# Substitutions in a minibinder against a NUDIX protein

Target, a NUDIX domain-containing protein from a Patescibacteria bacterium: MRYRISCGVIPVHRDKNNTFRFLLVQGHGDFWGFPKGHKKKHETHQQTAERELLEETGISCDRYLKNTFFTERYRIHKKKGTDIIKKVLYLVGCTSDTQVTLQTTELKSYGWFTLTEARKKLIENRADMLQEVAHILKEDS

Starting binder, 72 residues: MRLTIFVSDKYPDYDWMRLTDDSDVNSLPNPADAIDWTAERLPDGSVLLTNSKGQKVTVPAKDGRYVFRLPQ

This is the structural model for those sequences.
Amino acid sequence: MRYRISCGVIPVHRDKNNTFRFLLVQGHGDFWGFPKGHKKKHETHQQTAERELLEETGISCDRYLKNTFFTERYRIHKKKGTDIIKKVLYLVGCTSDTQVTLQTTELKSYGWFTLTEARKKLIENRADMLQEVAHILKEDS
Amino acid sequence: MRLTIFVSDKYPDYDWMRLTDDSDVNSLPNPADAIDWTAERLPDGSVLLTNSKGQKVTVPAKDGRYVFRLPQ
Repeated sequence: MRYRISCGVIPVHRDKNNTFRFLLVQGHGDFWGFPKGHKKKHETHQQTAERELLEETGISCDRYLKNTFFTERYRIHKKKGTDIIKKVLYLVGCTSDTQVTLQTTELKSYGWFTLTEARKKLIENRADMLQEVAHILKEDS
Repeated sequence: MRLTIFVSDKYPDYDWMRLTDDSDVNSLPNPADAIDWTAERLPDGSVLLTNSKGQKVTVPAKDGRYVFRLPQ
């Protein structure tokens, strides 16, 4: 069994109406998710997450939630060779800058979605994870 | 460290966790420890949490989220 560690960011923006919006990205496999990439040995988890966010979307968050983060785990099935267990660590990052420059070699689409809109695009597990993120953000407000 | 978990009945190879440092709200939990924990739903509906150090915690699965304190 092979493991691969990625780090990413769940980017959050509070609009002028005090509504949270989340940056989702769509890979070329049509699934929606959050910006992330492979952990490098010389980086901390946060350094990887921030670098991948910047490379994939042009976004740098102003701050991150300090007391919590999220992980997800899933299997990637391979036609040949050993399946990969993907483990992803996400920080929750807040930004006032919503201007995205998409890395089109990796991603085909993006959007800043409300929780309701985002949950319709995400698979069930990611939608439920984002619901918990939204719950935390409302308690901290 | 406090853990909120979700383990899918539909997608058994897919789960997510939220980790929180209960002792210092201004500090992140240790990322390596957090990513090391994995979850598995058992036949009786409970969730088994394990890590590479051989630590094991079994939590009863209820509707919605479950919160518990991880061993140090």

The binder's second strand pairs with the target strand running from F69 to R75. On one side, binder aromatics meet the target helix carrying E124, N125 and D128. On the other, a binder helix lies against target F69, T71 and L89.

Nothing here has been measured: all structures and effects on binding are model predictions. Each variant is compared with its parent, the best design up to that point. Substitutions are always in the binder.

## D15R

D15 pairs its backbone with target R73 and forms a salt bridge to the same residue. What does reversing its charge do?

Result: The variant is predicted to bind much worse and cannot be placed reliably on the target. An arginine facing target R73 probably turns attraction into repulsion.

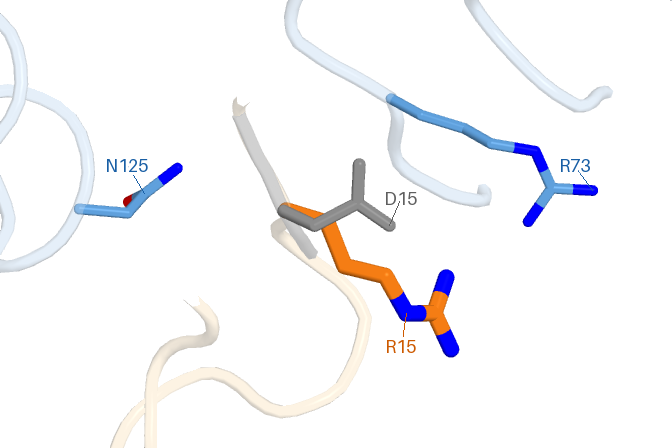
D15R near target R73 and N125, with the old side chain gray, the new one orange and target residues blue. Here and below, any dashes link polar atoms that lie close in one sampled model; only those that persist from model to model count as bonds in the text.

## I35L

I35, in the binder helix, touches target I5, T71, K87 and L89. How does its isomer leucine compare?

Result: The modelled interaction gets stronger, and this variant becomes the parent. L35 keeps target T71, L89 and a backbone hydrogen bond to K87. It touches less of the target, so the gain may come from shape or from leucine's greater preference for helices.

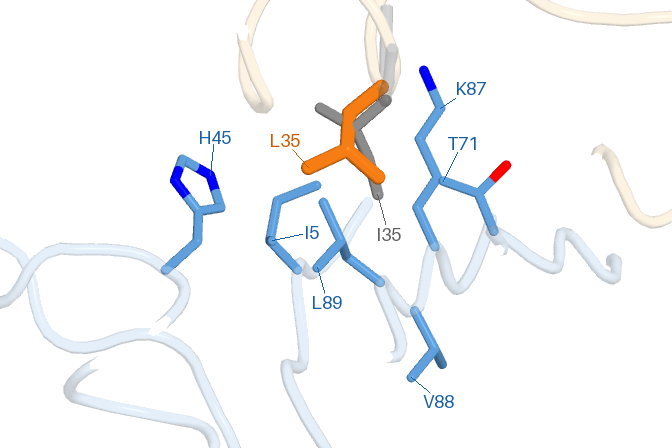
I35L among target I5, T71, K87 and L89.

## Y14R/D15S/S27V/T58V

Y14 hydrogen-bonds to target E72 and R126 and rests against Y74, I123 and N125. D15 bridges to target R73, S27 grazes target K66 and N67, and T58 has no lasting contact. What happens when they change together?

Result: The set is predicted to boost binding and is carried forward. R14 lies against target F31, Y74, I123 and N125, despite the like charge of R126 nearby. S15 gives up the salt bridge but keeps the backbone pairing, and binder S8 gains a hydrogen bond to target E124. No single substitution can take the credit.

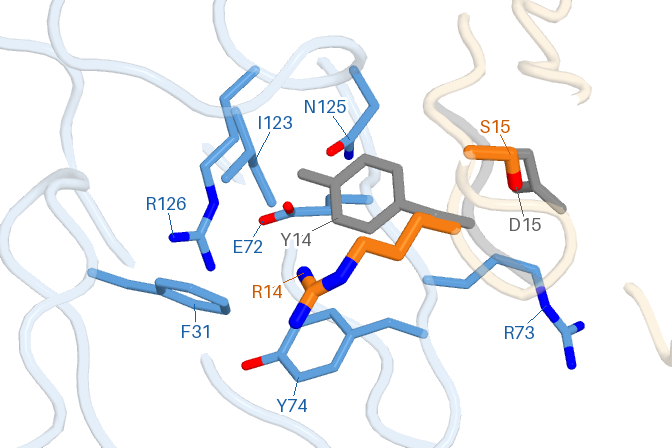
Y14R and D15S near target E72, R73, Y74, I123, N125 and R126.

## P31A

P31 sits early in the binder helix, against target H45 and F69. What if alanine takes its place?

Result: The calculation favors P31A, which joins the parent. A31 touches the same target residues, so the contacts do not explain the gain. Removing the proline ring may let the helix settle more comfortably.

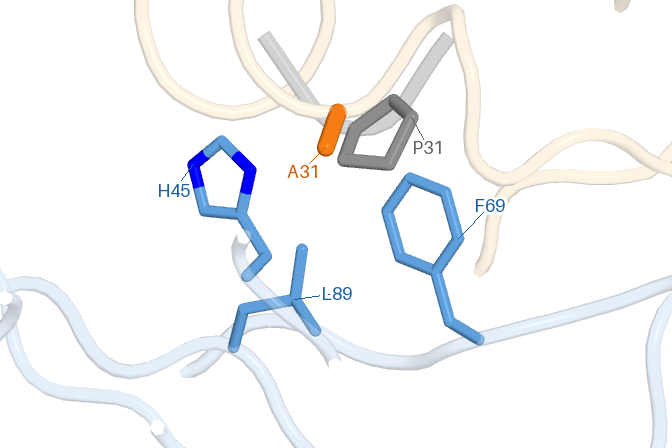
P31A beside target H45, F69 and L89.

## F6L

F6, on the binder's first strand, covers target E124, N125 and D128. How does leucine fare there?

Result: The modelled interaction gets far weaker. L6 touches target E132 instead, and binder S8 loses its bond to target E124. The flat ring seems to suit this helix surface better than a branched chain.

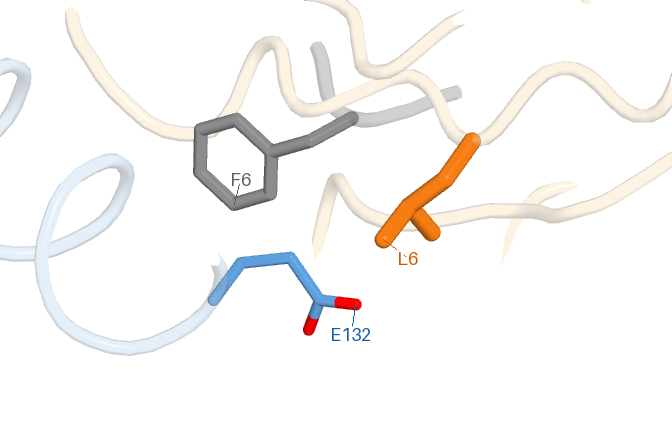
F6L near target E132, with the old binder laid onto the new pose.

## R14L/W16F/N26D/V27N

In the current parent, R14 forms a salt bridge with target E72. W16 spans target F70, N125, M129 and E132 and hydrogen-bonds to D128. N26 touches target K66, while V27 pairs with the K66 backbone and contacts N67 to F69. What follows from replacing them all?

Result: The combination is computed to be highly unfavorable, with no dependable binding geometry. Leucine cannot form the salt bridge and phenylalanine lacks tryptophan's hydrogen-bond donor, but the causes cannot be separated.

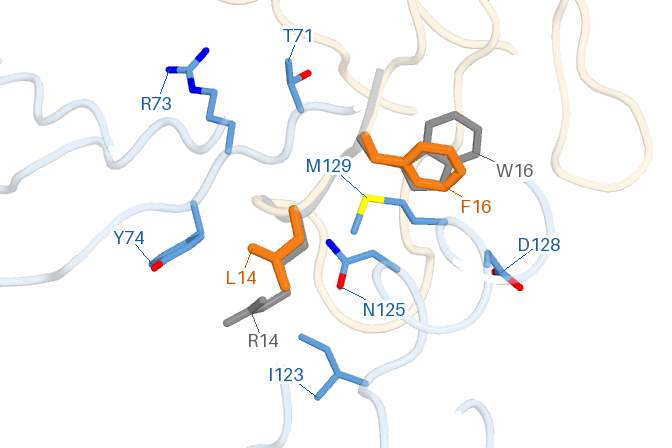
W16F and R14L near target Y74, I123, N125, D128 and M129.

## L19N/N26L/L35M/A39W

L19 pairs with the target strand and leans on its F69. N26 touches target K66, L35 meets target T71 and L89, and A39 just reaches target R73. How does this reshaping affect the fit?

Result: Predicted binding falls sharply, and the model finds no convincing arrangement. A polar residue against target F69 or the bulk of tryptophan could each contribute.

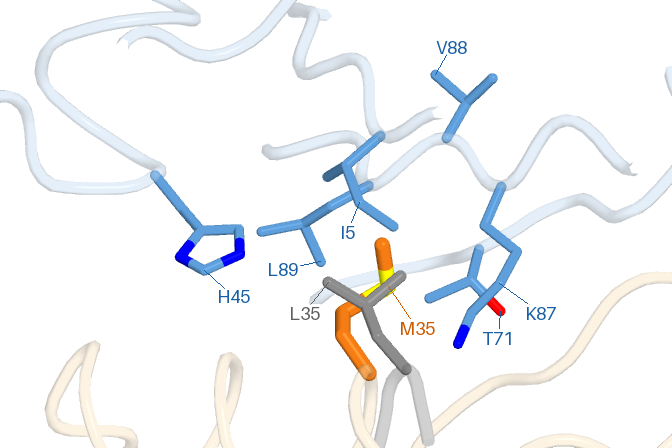
L35M among target I5, T71, K87 and L89.

## M17F

M17 engages the target only through backbone pairing with T71. What does an aromatic side chain do here?

Result: M17F is strongly disfavored by the calculation. F17 keeps the pairing and adds contact with target R73, while binder Y11 leaves target I123. These changes do not clearly account for the drop, though a rigid ring may crowd the paired strands.

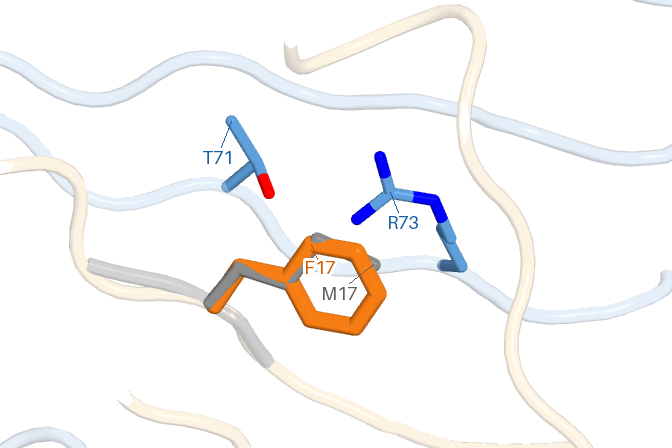
M17F beside target T71 and R73.

## L19F

L19 makes backbone hydrogen bonds to target T68 and F69, with its side chain against the F69 ring. How does a second ring compare?

Result: The substitution is predicted to diminish binding greatly. F19 also reaches target T71, but binder A31 loses target F69 and binder R65 loses its salt bridge to target D128. The ring may push the binder helix aside.

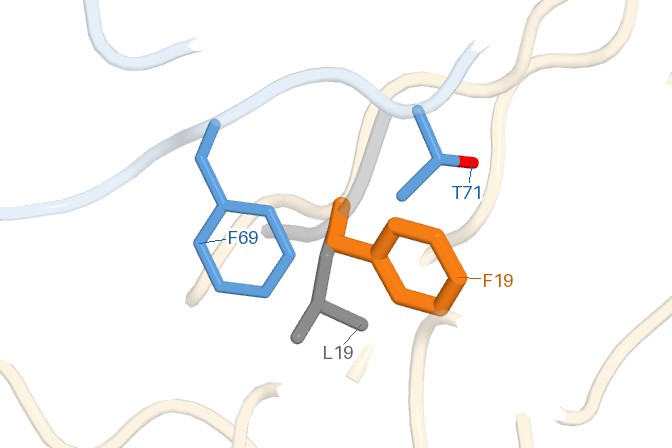
L19F beside target F69 and T71.

## R14N

Besides bridging to target E72, R14 stretches along target Y74, I123 and N125. What happens with a short, neutral side chain?

Result: This variant is predicted to bind far worse. N14 retains only target N125, which suggests that the position needs reach, and probably profits from charge too.

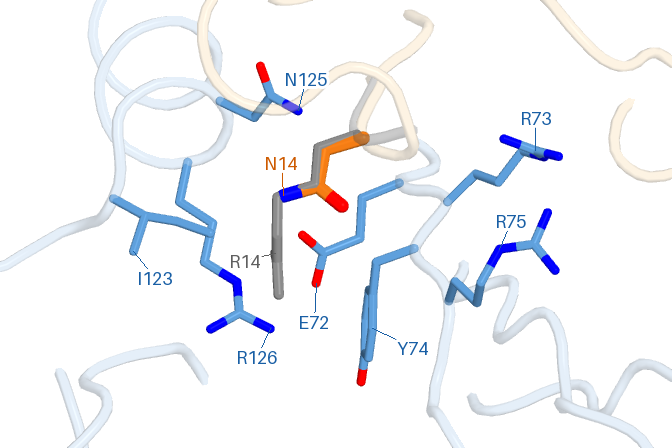
R14N near target E72, Y74, I123, N125 and R126.

## F6L/M17R/R18N/L19R

F6 covers the target helix, and M17 and L19 pair with the target strand. R18 hydrogen-bonds to target T68, touches F70 and I136, and bridges to E132. What does rewriting these positions do?

Result: The calculation heavily disfavors the set and yields no trustworthy complex. F6L is already unfavorable alone, and removing R18's charge and L19's nonpolar contact may add to that.

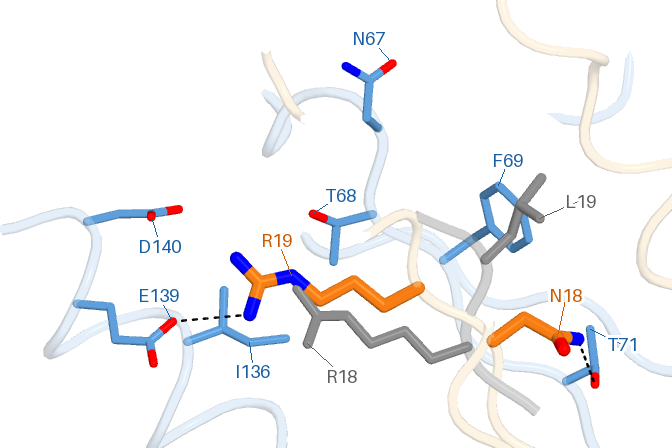
R18N and L19R near target T68, F69, T71 and I136.

## F6A/L19V/V25L/N30D

F6 rests on target E124, N125 and D128, and L19 on target F69. V25 skims target K66 and N67, and N30 skims target F69. How do these substitutions act together?

Result: The modelled interaction gets weaker. A6 only brushes target D128, and V19 keeps target F69 but loses the backbone bond to T68. Either loss could matter. The contacts leave unexplained why the drop is milder than with F6L alone.

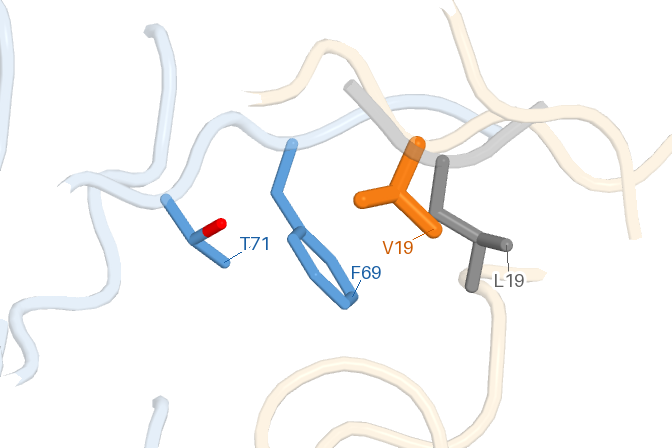
L19V beside target F69 and T71.

## D36E

D36, in the binder helix, makes only glancing contact with target K87. What does lengthening it by one carbon do?

Result: D36E is computed to be very unfavorable. E36 still only skims target K87, while binder A31 loses target F69 and binder L35 loses target L89. The effect may be indirect, through the seating of the helix.

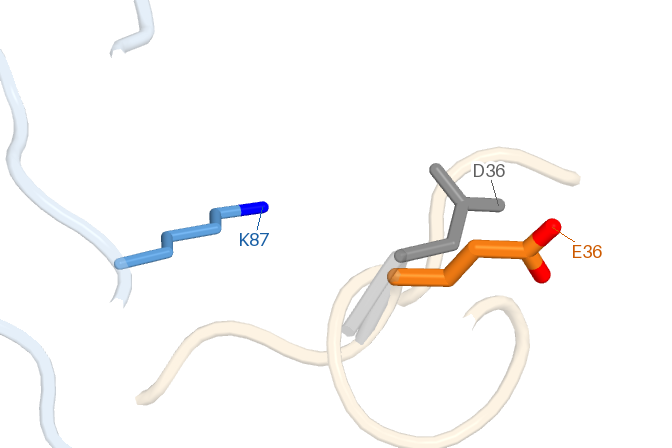
D36E beside target K87.

## L19H

L19 lies against target F69 and bonds to the T68 and F69 backbones. How does a polar ring behave here?

Result: Binding is predicted to be much weaker. H19 gains target F70 and a hydrogen bond to T71 but loses the bond to T68. As with L19F, binder A31 leaves target F69 and binder R65 leaves target D128, again suggesting that a ring disturbs the fit.

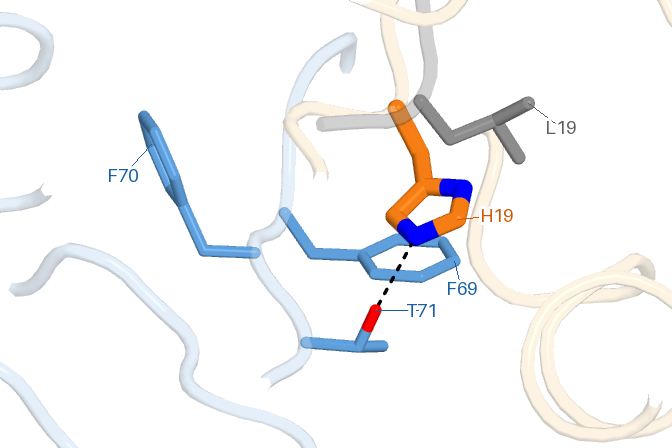
L19H beside target F69, F70 and T71.

## F6Y/V25P/L35I/R65L

F6 covers target E124, N125 and D128, and V25 lies at the edge of target K66 and N67. L35 meets target T71 and L89, and R65 bridges to target D128. What is the combined effect?

Result: The set is predicted to diminish binding severely. Y6 keeps only target D128, and L65 loses the salt bridge. I35 touches more of the target, but reverses an earlier favorable substitution. Any of these may contribute.

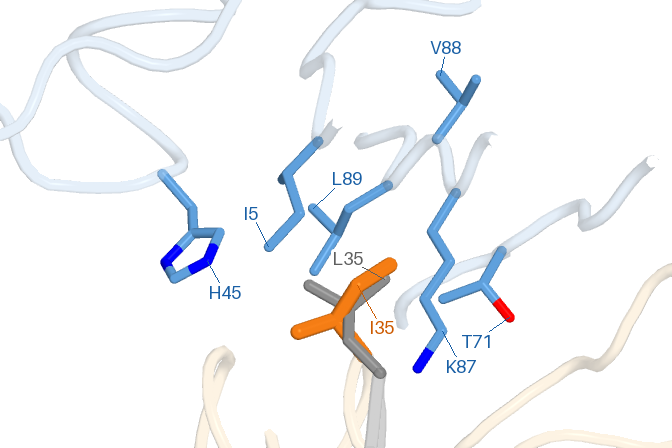
L35I among target T71, K87, V88 and L89.

## D9H/S15N/V25L/L35F

D9 grazes target E124, S15 pairs with target R73, and V25 skims target K66 and N67. L35 touches target T71 and L89 and bonds through its backbone to K87. How does this set compare?

Result: The modelled interaction weakens greatly. H9 gains hydrogen bonding to target E124, and N15 keeps its pairing. F35 spreads onto target I5, K87 and V88 but loses the backbone bond, so its bulk is a plausible, though not isolated, cause.

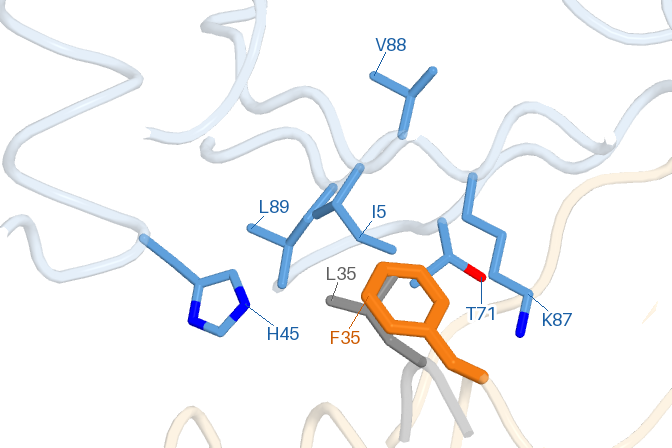
L35F among target I5, T71, K87, V88 and L89.

## The final design

The best design carries Y14R/D15S/S27V/P31A/I35L/T58V and is predicted to bind far better than the start, with a confidently modelled interface.

Final sequence: MRLTIFVSDKYPDRSWMRLTDDSDVNVLPNAADALDWTAERLPDGSVLLTNSKGQKVVVPAKDGRYVFRLPQ

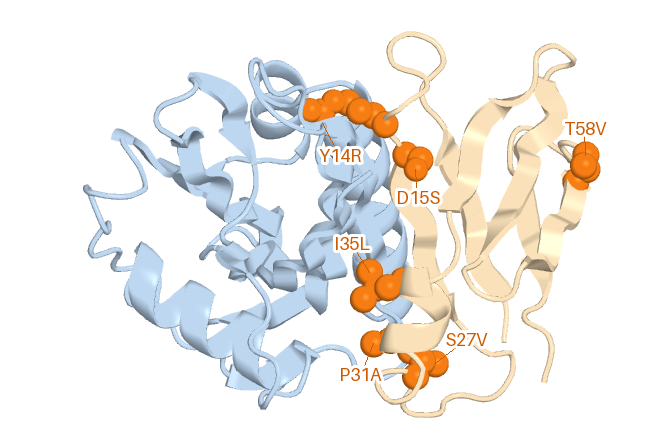
The final complex, with the target pale blue, the binder pale orange and side chains that differ from the start as orange spheres.

## What this target wants

The predictions favor a binder strand that pairs through positions 15, 17 and 19 with target R73, T71 and F69. Serine is accommodated at 15, while methionine at 17 and leucine at 19 are preferred over the rings tried.

Toward the target helix, they favor phenylalanine at 6 and a long arginine at 14, reaching target E72 and Y74. Binder W16 covers target F70 and M129, and binder R18 and R65 meet target E132 and D128, although none of these was changed alone.

In the binder helix, the favored residues are alanine at 31 against target H45 and F69, leucine at 35 against target T71 and L89, and aspartate rather than glutamate at 36.

The calculations argue against arginine facing target R73, leucine at 6, a short side chain at 14, and rings at 17 or 19. Extra contacts alone are a poor guide, since several variants gain them and are still predicted to bind worse.